# Mutating a minibinder against a bacterial thiolase

The starting design was a 63-residue minibinder with three strands and a helix, set against bacterial 3-hydroxy-5-phosphonooxypentane-2,4-dione thiolase.

Target sequence: MAVQVFIGGEHESRSIQNLNTLIDAGLQYGIPVLGVTAVGKEMTRDARYFGLATRIIAEFGAQMVKTYFIEEGFERVVAACPVPIIMAGGKKLPVGEALTMAYKAIDQGAAGVDMGRNIFQRQDPVAMIRAVRGVVHDGLTPDQAAAVYAELSGGAED

Starting design: DSLLIIDIERKDLGPISRYDITIIIKAGDIPEVIILIFYDTAGPDADREAQEFAENIAESVLN

Structure prediction before any mutation:
């Protein structure tokens, strides 16, 4: 079971109380291998929030943490987290944008990706799997991975 | 109607072994996901550690 942690700037004192409750629960019920950051309703999705949230989940004893990519500060979030980070795929994006986001996350220190909609809500999910694997495992650039998708999918547009 | 695929491919990077891990999950009411990770470890138990890590990640998602 993945544990979600809600930690936010506007709700910092409530976030501190939630942290204490989660620490107690983690000690009582065991620590998940994969921890997941949650998005607060009034939270800015920024490096301050994700840096704090990922580190706290790691300090609970998670062996890996899933969080969203952010355009500014993601490398700092990864560097501050004592365990590997994988990037959550989020909402469906155009193929090239999704591949670029995966590339940036890996380039900035993520150890992988966890994607759902960006894979399975496409006309050719298998082609997209191959393209994303190219980025994560084989070091392909976004342009190279997009070419893989285009060739395998017969040029399907998503 | 459940699917769990775990594929692990080892690469040697000198003192470190890298394991390219692909996990595909389709189960119950959990949205379909693919998890693509590289996992670096070393030592005589590296293959076993990588296998256990991948299985534990999959269990964490399913539970």
């Amino acid at each position: 079971m993945a544990v979600q942690v809600f930690i936010g700037g506007e709700h910092e004192s409530r976030s501190i109380q939630n942290l204490n409750t989660l620490i107690d629960a983690g000690l009582q019920y065991g620590i998940p291998v994969l921890g997941v950051t949650a998005v607060g309703k009034e939270m800015t999705r920024d490096a301050r929030y994700f840096g704090l949230a990922t580190r706290i989940i790691a300090e609970f004893g998670a062996q890996m943490v899933k969080t969203y990519f952010i355009e500014e500060g993601f490398e700092r979030v990864v560097a501050a987290c004592p365990v590997p980070i994988i990037m959550a795929g989020g909402k469906k994006l155009p193929v090239g944008e999704a591949l670029t986001m995966a590339y940036k996350a890996i380039d900035q220190g993520a150890a992988g990706v966890d994607m759902g909609r960006n894979i399975f809500q496409r006309q050719d999910p298998v082609a997209m799997i191959r393209a994303v694997r190219g980025v994560v495992h084989d070091g392909l650039t976004p342009d190279q991975a997009a070419a893989v998708y285009a060739e395998l999918s017969g040029g399907a547009e998503d | 109607d459940s699917l769990l695929i775990i594929d692990i491919e080892r690469k040697d990077l000198g003192p470190i072994s890298r394991y390219d891990i692909t996990i595909i999950i389709k189960a119950g009411d959990i949205p379909e996901v693919i998890i693509l990770i590289f996992y670096d470890t070393a030592g005589p138990d590296a293959d076993r550690e990588a296998q256990e890590f991948a299985e534990n990640i999959a269990e964490s998602v399913l539970n």

Every structure and outcome here was computed rather than measured, with effects on binding judged from models of the complex.

The binder's third strand paired with a target strand, its I34, L36 and F38 making backbone hydrogen bonds to target M115, V113 and A111. The side chains of I34 and L36 faced target helices, while the binder's own helix rested on target V33, L34 and M64. This design was our first baseline, the best so far, on which each variant was built and against which it was judged.

## K11W/L36Y/F53Y

We began with three aromatic mutations. Binder K11 had bonded to target H137 and D138, L36 had packed against target V113, V132, R133 and V136, and F53 against target M64. The predicted loss was large, and no reliable pose emerged. Lost polar bonds and added bulk could both have contributed.

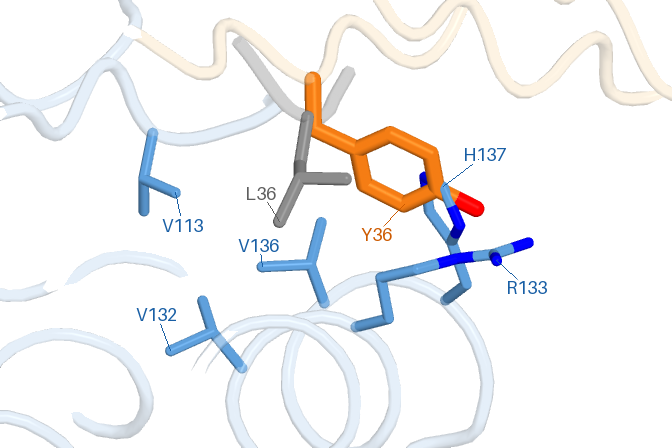
L36Y on the baseline pose near target V113, V132, R133, V136 and H137, with the old side chain gray, the new one orange and target residues blue. Each close-up shows one of several predicted models, with close polar atoms joined by dashes; the text goes by what most predictions agree on, which may be fewer bonds.

## I21P

In the binder's second strand, I21 made a backbone hydrogen bond to target H137. Proline here was predicted to impair binding severely, leaving the placement uncertain. It lacks an amide hydrogen and restricts the backbone, so it probably disturbed that bond or the strand itself.

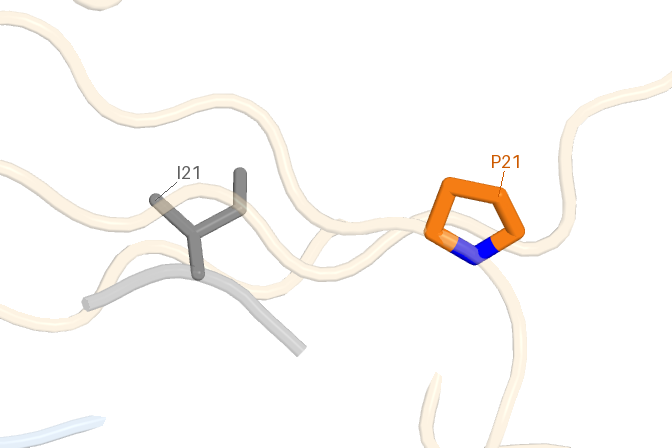
I21P on the baseline pose, with no target residue near enough to draw.

## I34L/E59Q

Binder I34 sat against target M115, I119, F120 and I129, whereas E59 only grazed target M1. The modelled interface improved, and this variant became the baseline. Binder L34 kept the backbone bond and packed on the last three of those residues, Q59 made no lasting contact, and T22 gained a hydrogen bond to target R133. Leucine may have fitted this hydrophobic patch better, although the two mutations were not separated.

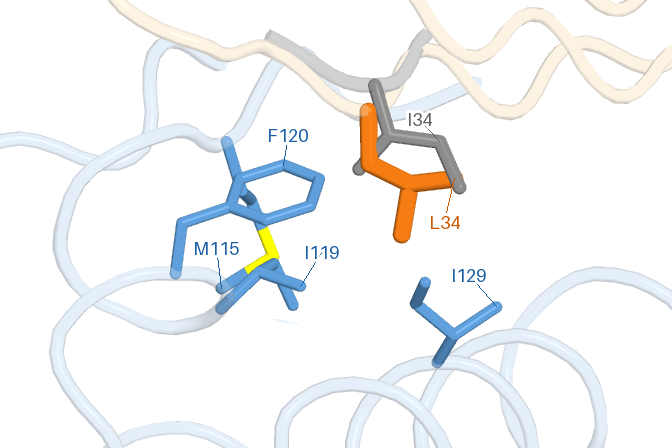
I34L beside target M115, I119, F120 and I129.

## L34I/L36F/F38L

Next came three positions on the pairing strand: binder L34 by target F120, L36 by target V132, and F38 on target I106 and A111. The result was a poorer predicted binder. All three backbone bonds survived and F36 also reached target I119 and I129, but L38 moved to target V136 and H137. Binder D7 and T22 lost their bonds to target R133, which paired with E9 instead. The larger ring may have unsettled this region.

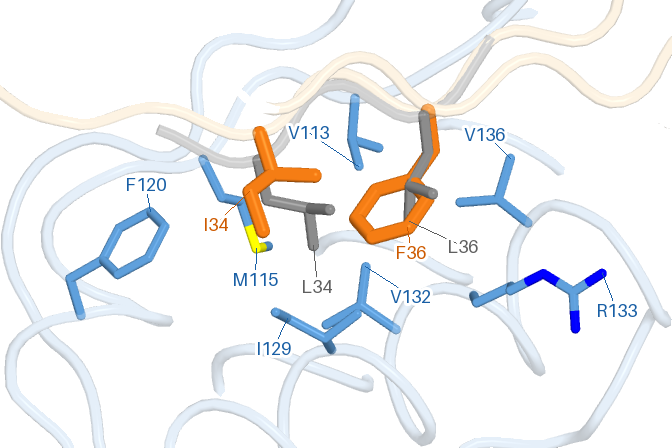
L36F and L34I among target V113, M115, F120, I129, V132, R133 and V136.

## D7E/I35W/F53M

Binder D7 formed a salt bridge with target R133, I35 lay on target D114, and F53 on target M64. These mutations brought a predicted loss. E7 and M53 kept their partners, while W35 hydrogen-bonded to target D114 and spread over target L34, K66 and I86. The contacts gave no explanation for the loss.

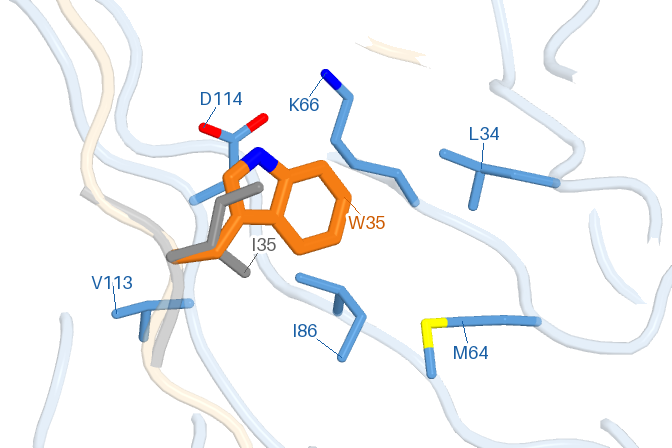
I35W near target L34, M64, K66, I86, V113 and D114.

## I21K/F38K

Lysines replaced binder I21, backbone-bonded to target H137, and F38, which paired with target A111. The modelled interface deteriorated sharply, and the binder took a different pose. K21 had no stable partner, and K38 lay near the like charge of target K66. Putting charges in place of hydrophobic side chains plausibly made the original arrangement unfavorable.

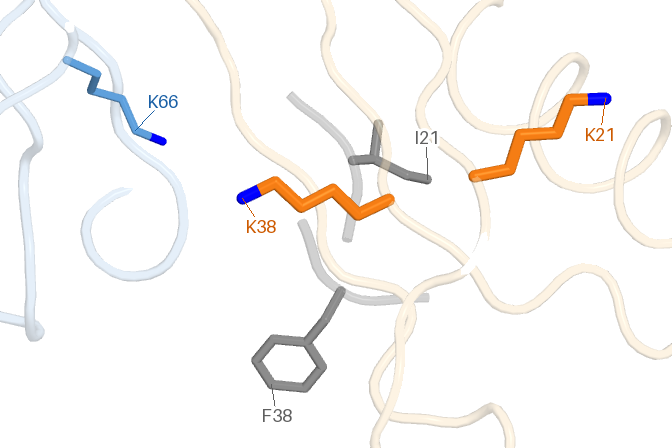
F38K and I21K with target K66, the earlier binder overlaid on the variant's pose.

## L34K

Binder L34 occupied the patch formed by target I119, F120 and I129. With lysine there, the variant was a far poorer predicted binder and had no dependable pose. That nonpolar patch probably offered nothing to compensate for stripping water from a charge.

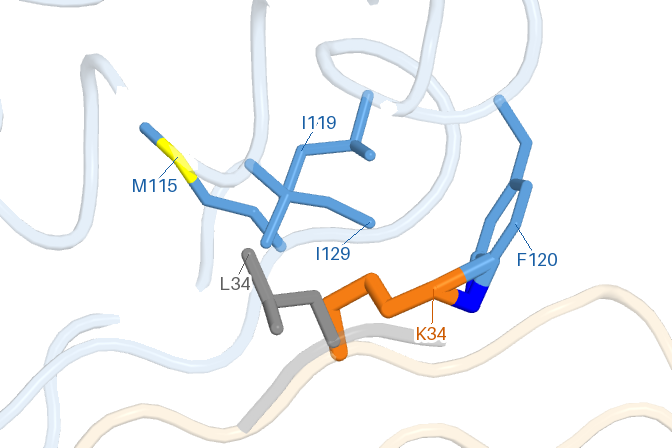
L34K with target M115, I119, F120 and I129.

## E32K/L36F/I37D

Binder E32 touched target F120, L36 lay against target V132 and its neighbors, and I37 packed on target M64 and I86. A large predicted loss followed, without a trustworthy pose. Aspartate in a hydrophobic site was a likely culprit, but the other mutations could have shared the blame.

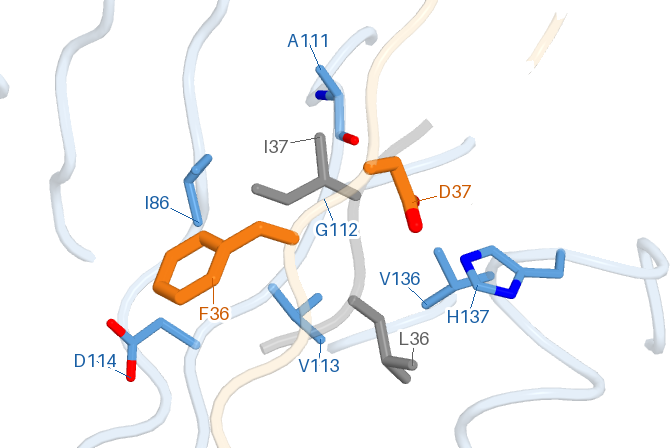
L36F and I37D on the baseline pose, near target I86, V113, D114, V136 and H137.

## L36Y

Tyrosine now came alone to binder position 36, where leucine contacted target V113, V132, R133, V136 and H137. It was predicted to impair binding. Y36 kept those contacts and added a hydrogen bond to the backbone of target I129, while target R133 switched from binder D7 to E9. The pocket seemed to prefer a smaller aliphatic side chain, despite the extra bond.

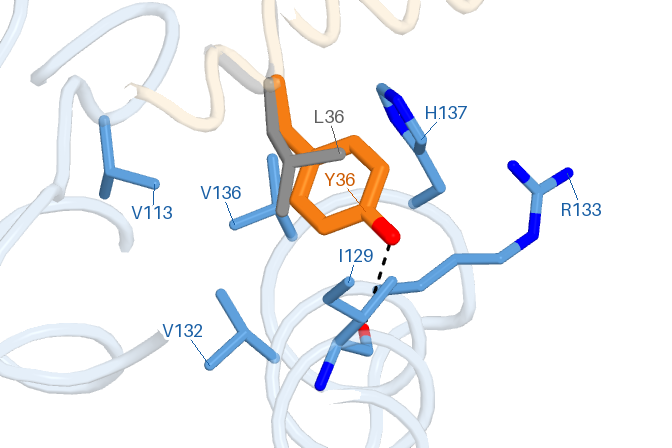
L36Y among target V113, I129, V132, R133, V136 and H137.

## I37V/S60N

Binder I37 packed on target M64 and I86 and made a backbone bond to target H137, while S60 touched target M1. Predicted binding was essentially unchanged, so the baseline stayed. V37 gave up target M64 and H137 but met A111 and G112, and N60 hydrogen-bonded to the backbone of target M1 and A2. Gains and losses may have cancelled.

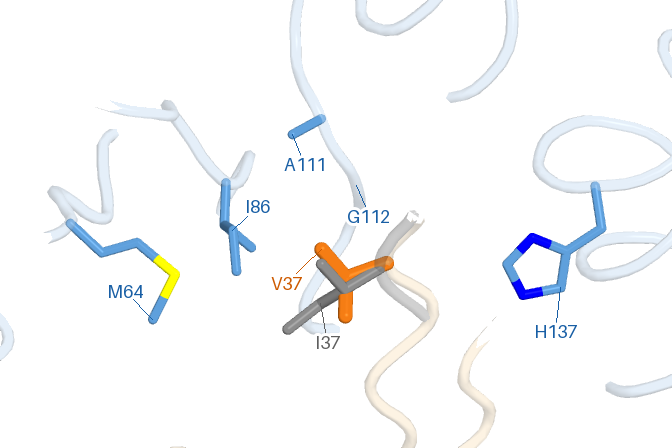
I37V with target M64, I86, A111, G112 and H137.

## K11S

Binder K11 reached across to hydrogen-bond with the backbone of target H137. With serine, the modelled interface deteriorated. S11 made no persistent contact, presumably being too short, which suggested that the polar link was useful in this pose.

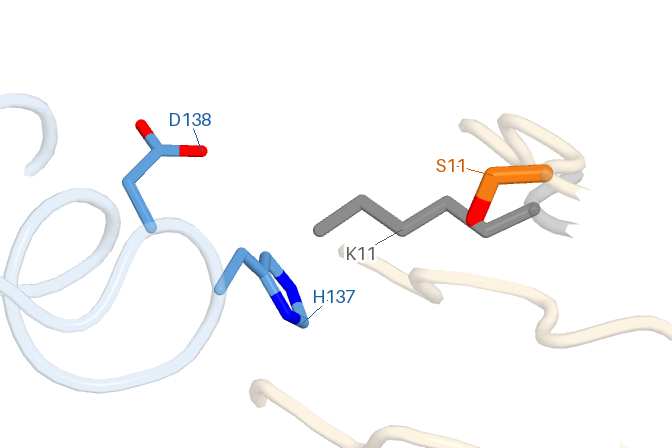
K11S near target H137 and D138.

## I21L/L34F/L36Y

Here binder I21, bonded to target H137, changed along with L34 and L36, which faced target F120 and V132 respectively. The predicted loss was severe, and the binder could not be placed with confidence. Tyrosine alone had cost less, so the other mutations evidently added to the damage, perhaps by crowding two rings onto one face of the strand.

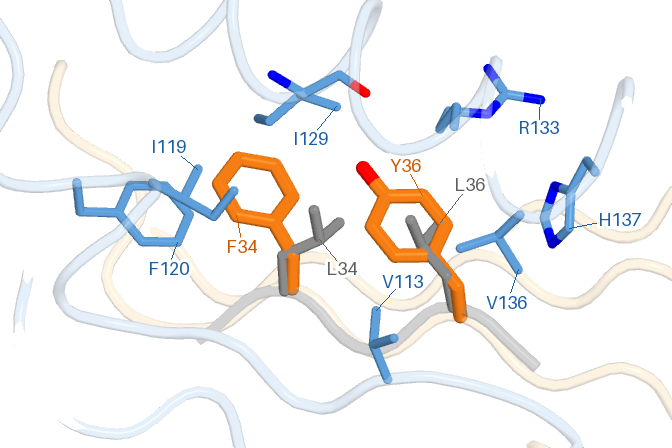
L36Y and L34F on the baseline pose, with target V113, I119, F120, I129, R133 and V136.

## L34D

We returned to binder L34 and its packing against target I119, F120 and I129. Aspartate was predicted to impair binding greatly, and no convincing pose was found. Both signs of charge had now fared badly, pointing to a need for nonpolar character at this patch.

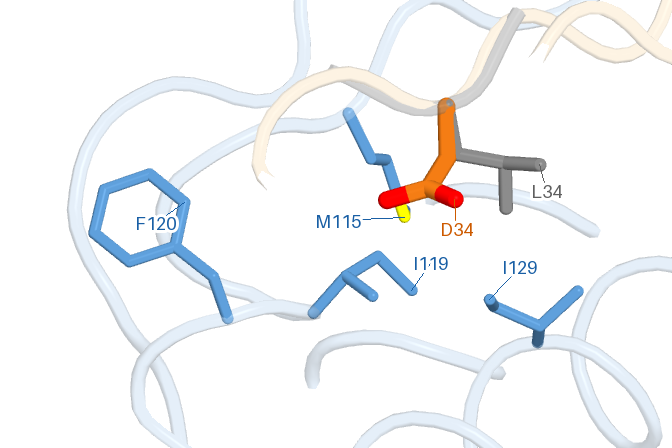
L34D beside target M115, I119, F120 and I129.

## K11A/L36K/I57V

Binder K11 bonded to target H137, L36 filled the pocket by target V132 and V136, and I57 brushed target M64. This variant was a much poorer predicted binder, with its pose unresolved. It removed a polar link and put a charge into a largely hydrophobic pocket, either of which could have hurt.

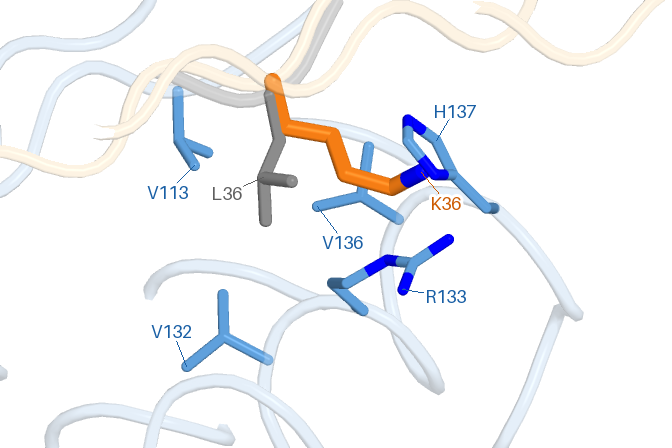
L36K on the baseline pose, among target V113, V132, R133, V136 and H137.

## L34I/I37V

Binder L34 packed by target F120, and I37 on target M64 and I86. Mutating both gave a predicted loss. I34 kept the patch and added packing on target M115, while V37 touched target I86 and A111 but lost M64 and the H137 bond. The earlier variant with valine had been neutral, hinting that leucine suited position 34 better in this pose, though N60 might have masked a cost there.

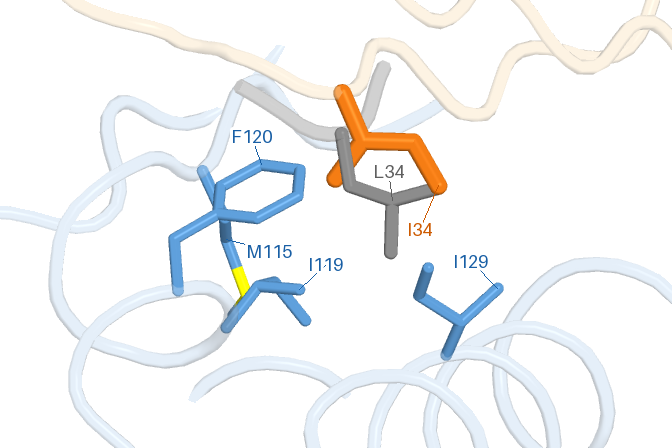
L34I against target M115, I119, F120 and I129.

## E32R

Binder E32 rested on target F120. Reversing its charge left the modelled interface about as good as before, and the mutation was not kept. R32 only skimmed target G116 and F120, so charge seemed to matter little at this edge.

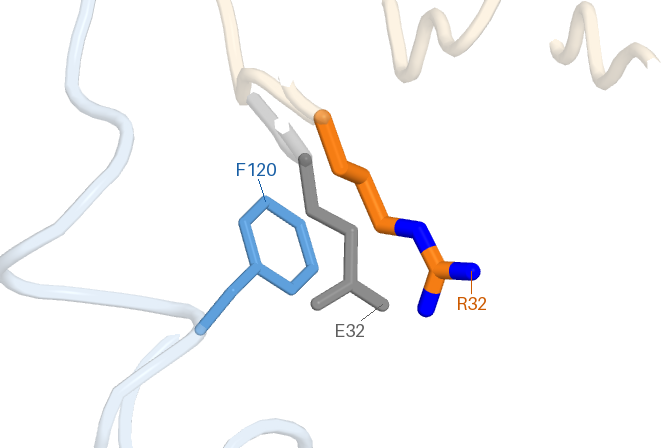
E32R next to target F120.

## V33Q/S60V

Binder V33 lightly touched target D114, M115, G116 and F120, and S60 lay on target M1. Predicted binding hardly moved, and the baseline stood. Q33 hydrogen-bonded to target D114, and V60 packed on target M1, A2, P32 and L34. These additions apparently offered little net benefit.

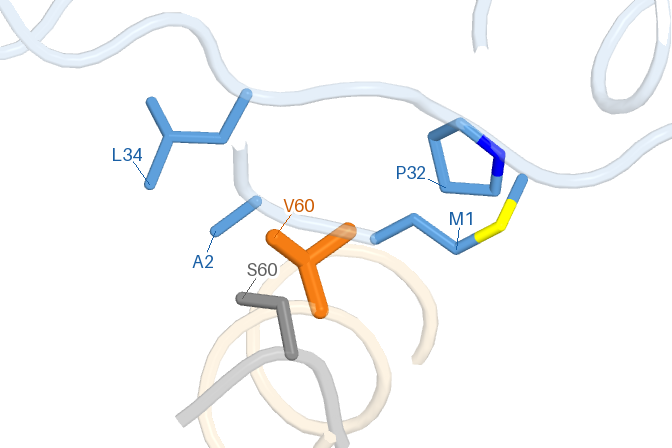
S60V with target M1, A2, P32 and L34.

## F53L

On the binder's helix, F53 packed against target M64. Leucine was predicted to improve binding and was carried into the baseline. L53 touched the same methionine, so the contacts did not explain the gain. A smaller side chain may have settled more comfortably, although methionine had appeared here in an earlier predicted loss, alongside two other mutations.

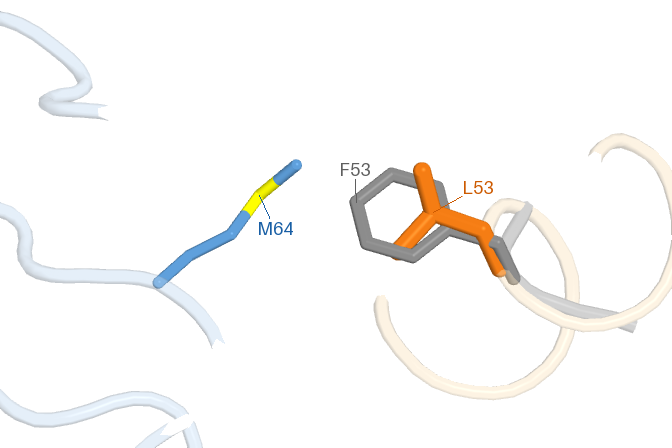
F53L beside target M64.

## P31E/L34I/D40I

Binder P31 and D40 had no regular target partners, while L34 held the patch by target F120. This variant gave a predicted gain and became the baseline.

The pose shifted, with the pairing strand sliding by one residue. Binder V33 took over the hydrophobic patch, I34 now lay on target D114, and I35 entered the pocket that L36 had filled. E31 packed on target F120, E32 formed a salt bridge with target K66, and I40 stayed out of steady contact. Binder K11 lost its bonds, but R18 reached the backbone of target H137.

The new register may explain why isoleucine at 34 fared differently this time. Removing proline could have allowed the slide, but no variant isolated that mutation.

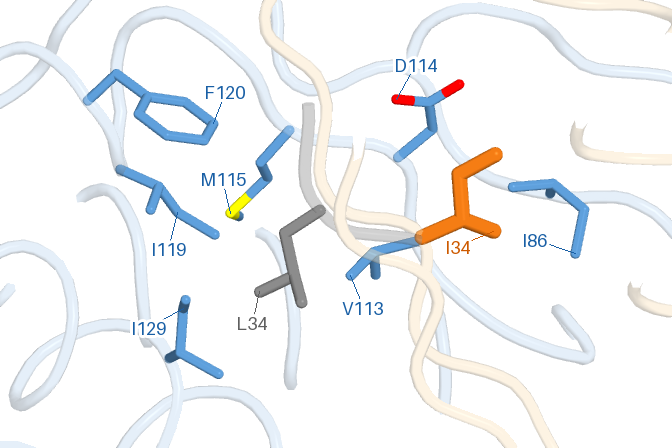
L34I with target I86, V113, D114, M115, I119, F120 and I129.

## What the target wanted

That last variant was the best overall, a far better predicted binder than the start, with a confidently modelled interface. It carried P31E, D40I, F53L and E59Q, with position 34 back at isoleucine.

Final design: DSLLIIDIERKDLGPISRYDITIIIKAGDIEEVIILIFYITAGPDADREAQELAENIAQSVLN

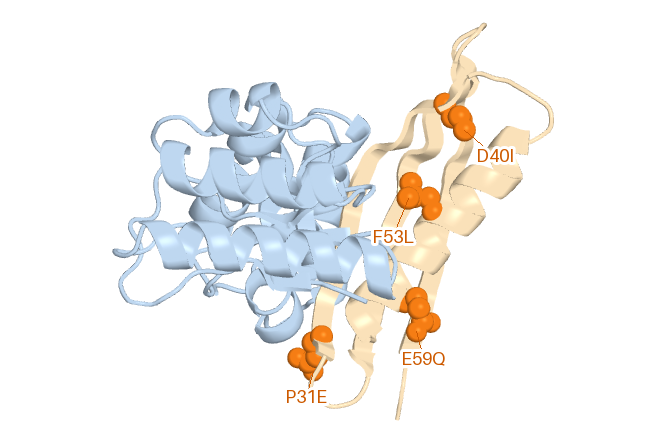
The final complex, with the target pale blue, the binder pale orange and side chains that differ from the start as orange spheres.

The predictions favored a strand paired with target M115, V113 and A111, through binder V33, I35 and I37 in the final register. They favored aliphatic side chains in the target's I119/F120/I129 patch and V132/V136 pocket, filled by binder V33 and I35, and against target M64, met by binder L36 and L53. Around this core they favored polar links, finally from binder D7 and T22 to target R133, and from R18 and the I21 backbone to target H137.

They disfavored charges in the hydrophobic sites, aromatic rings in the V132/V136 pocket, and proline at binder position 21. Extra contacts alone did not ensure a predicted gain, and each preference appeared to belong to a site on the target, whichever binder position came to fill it.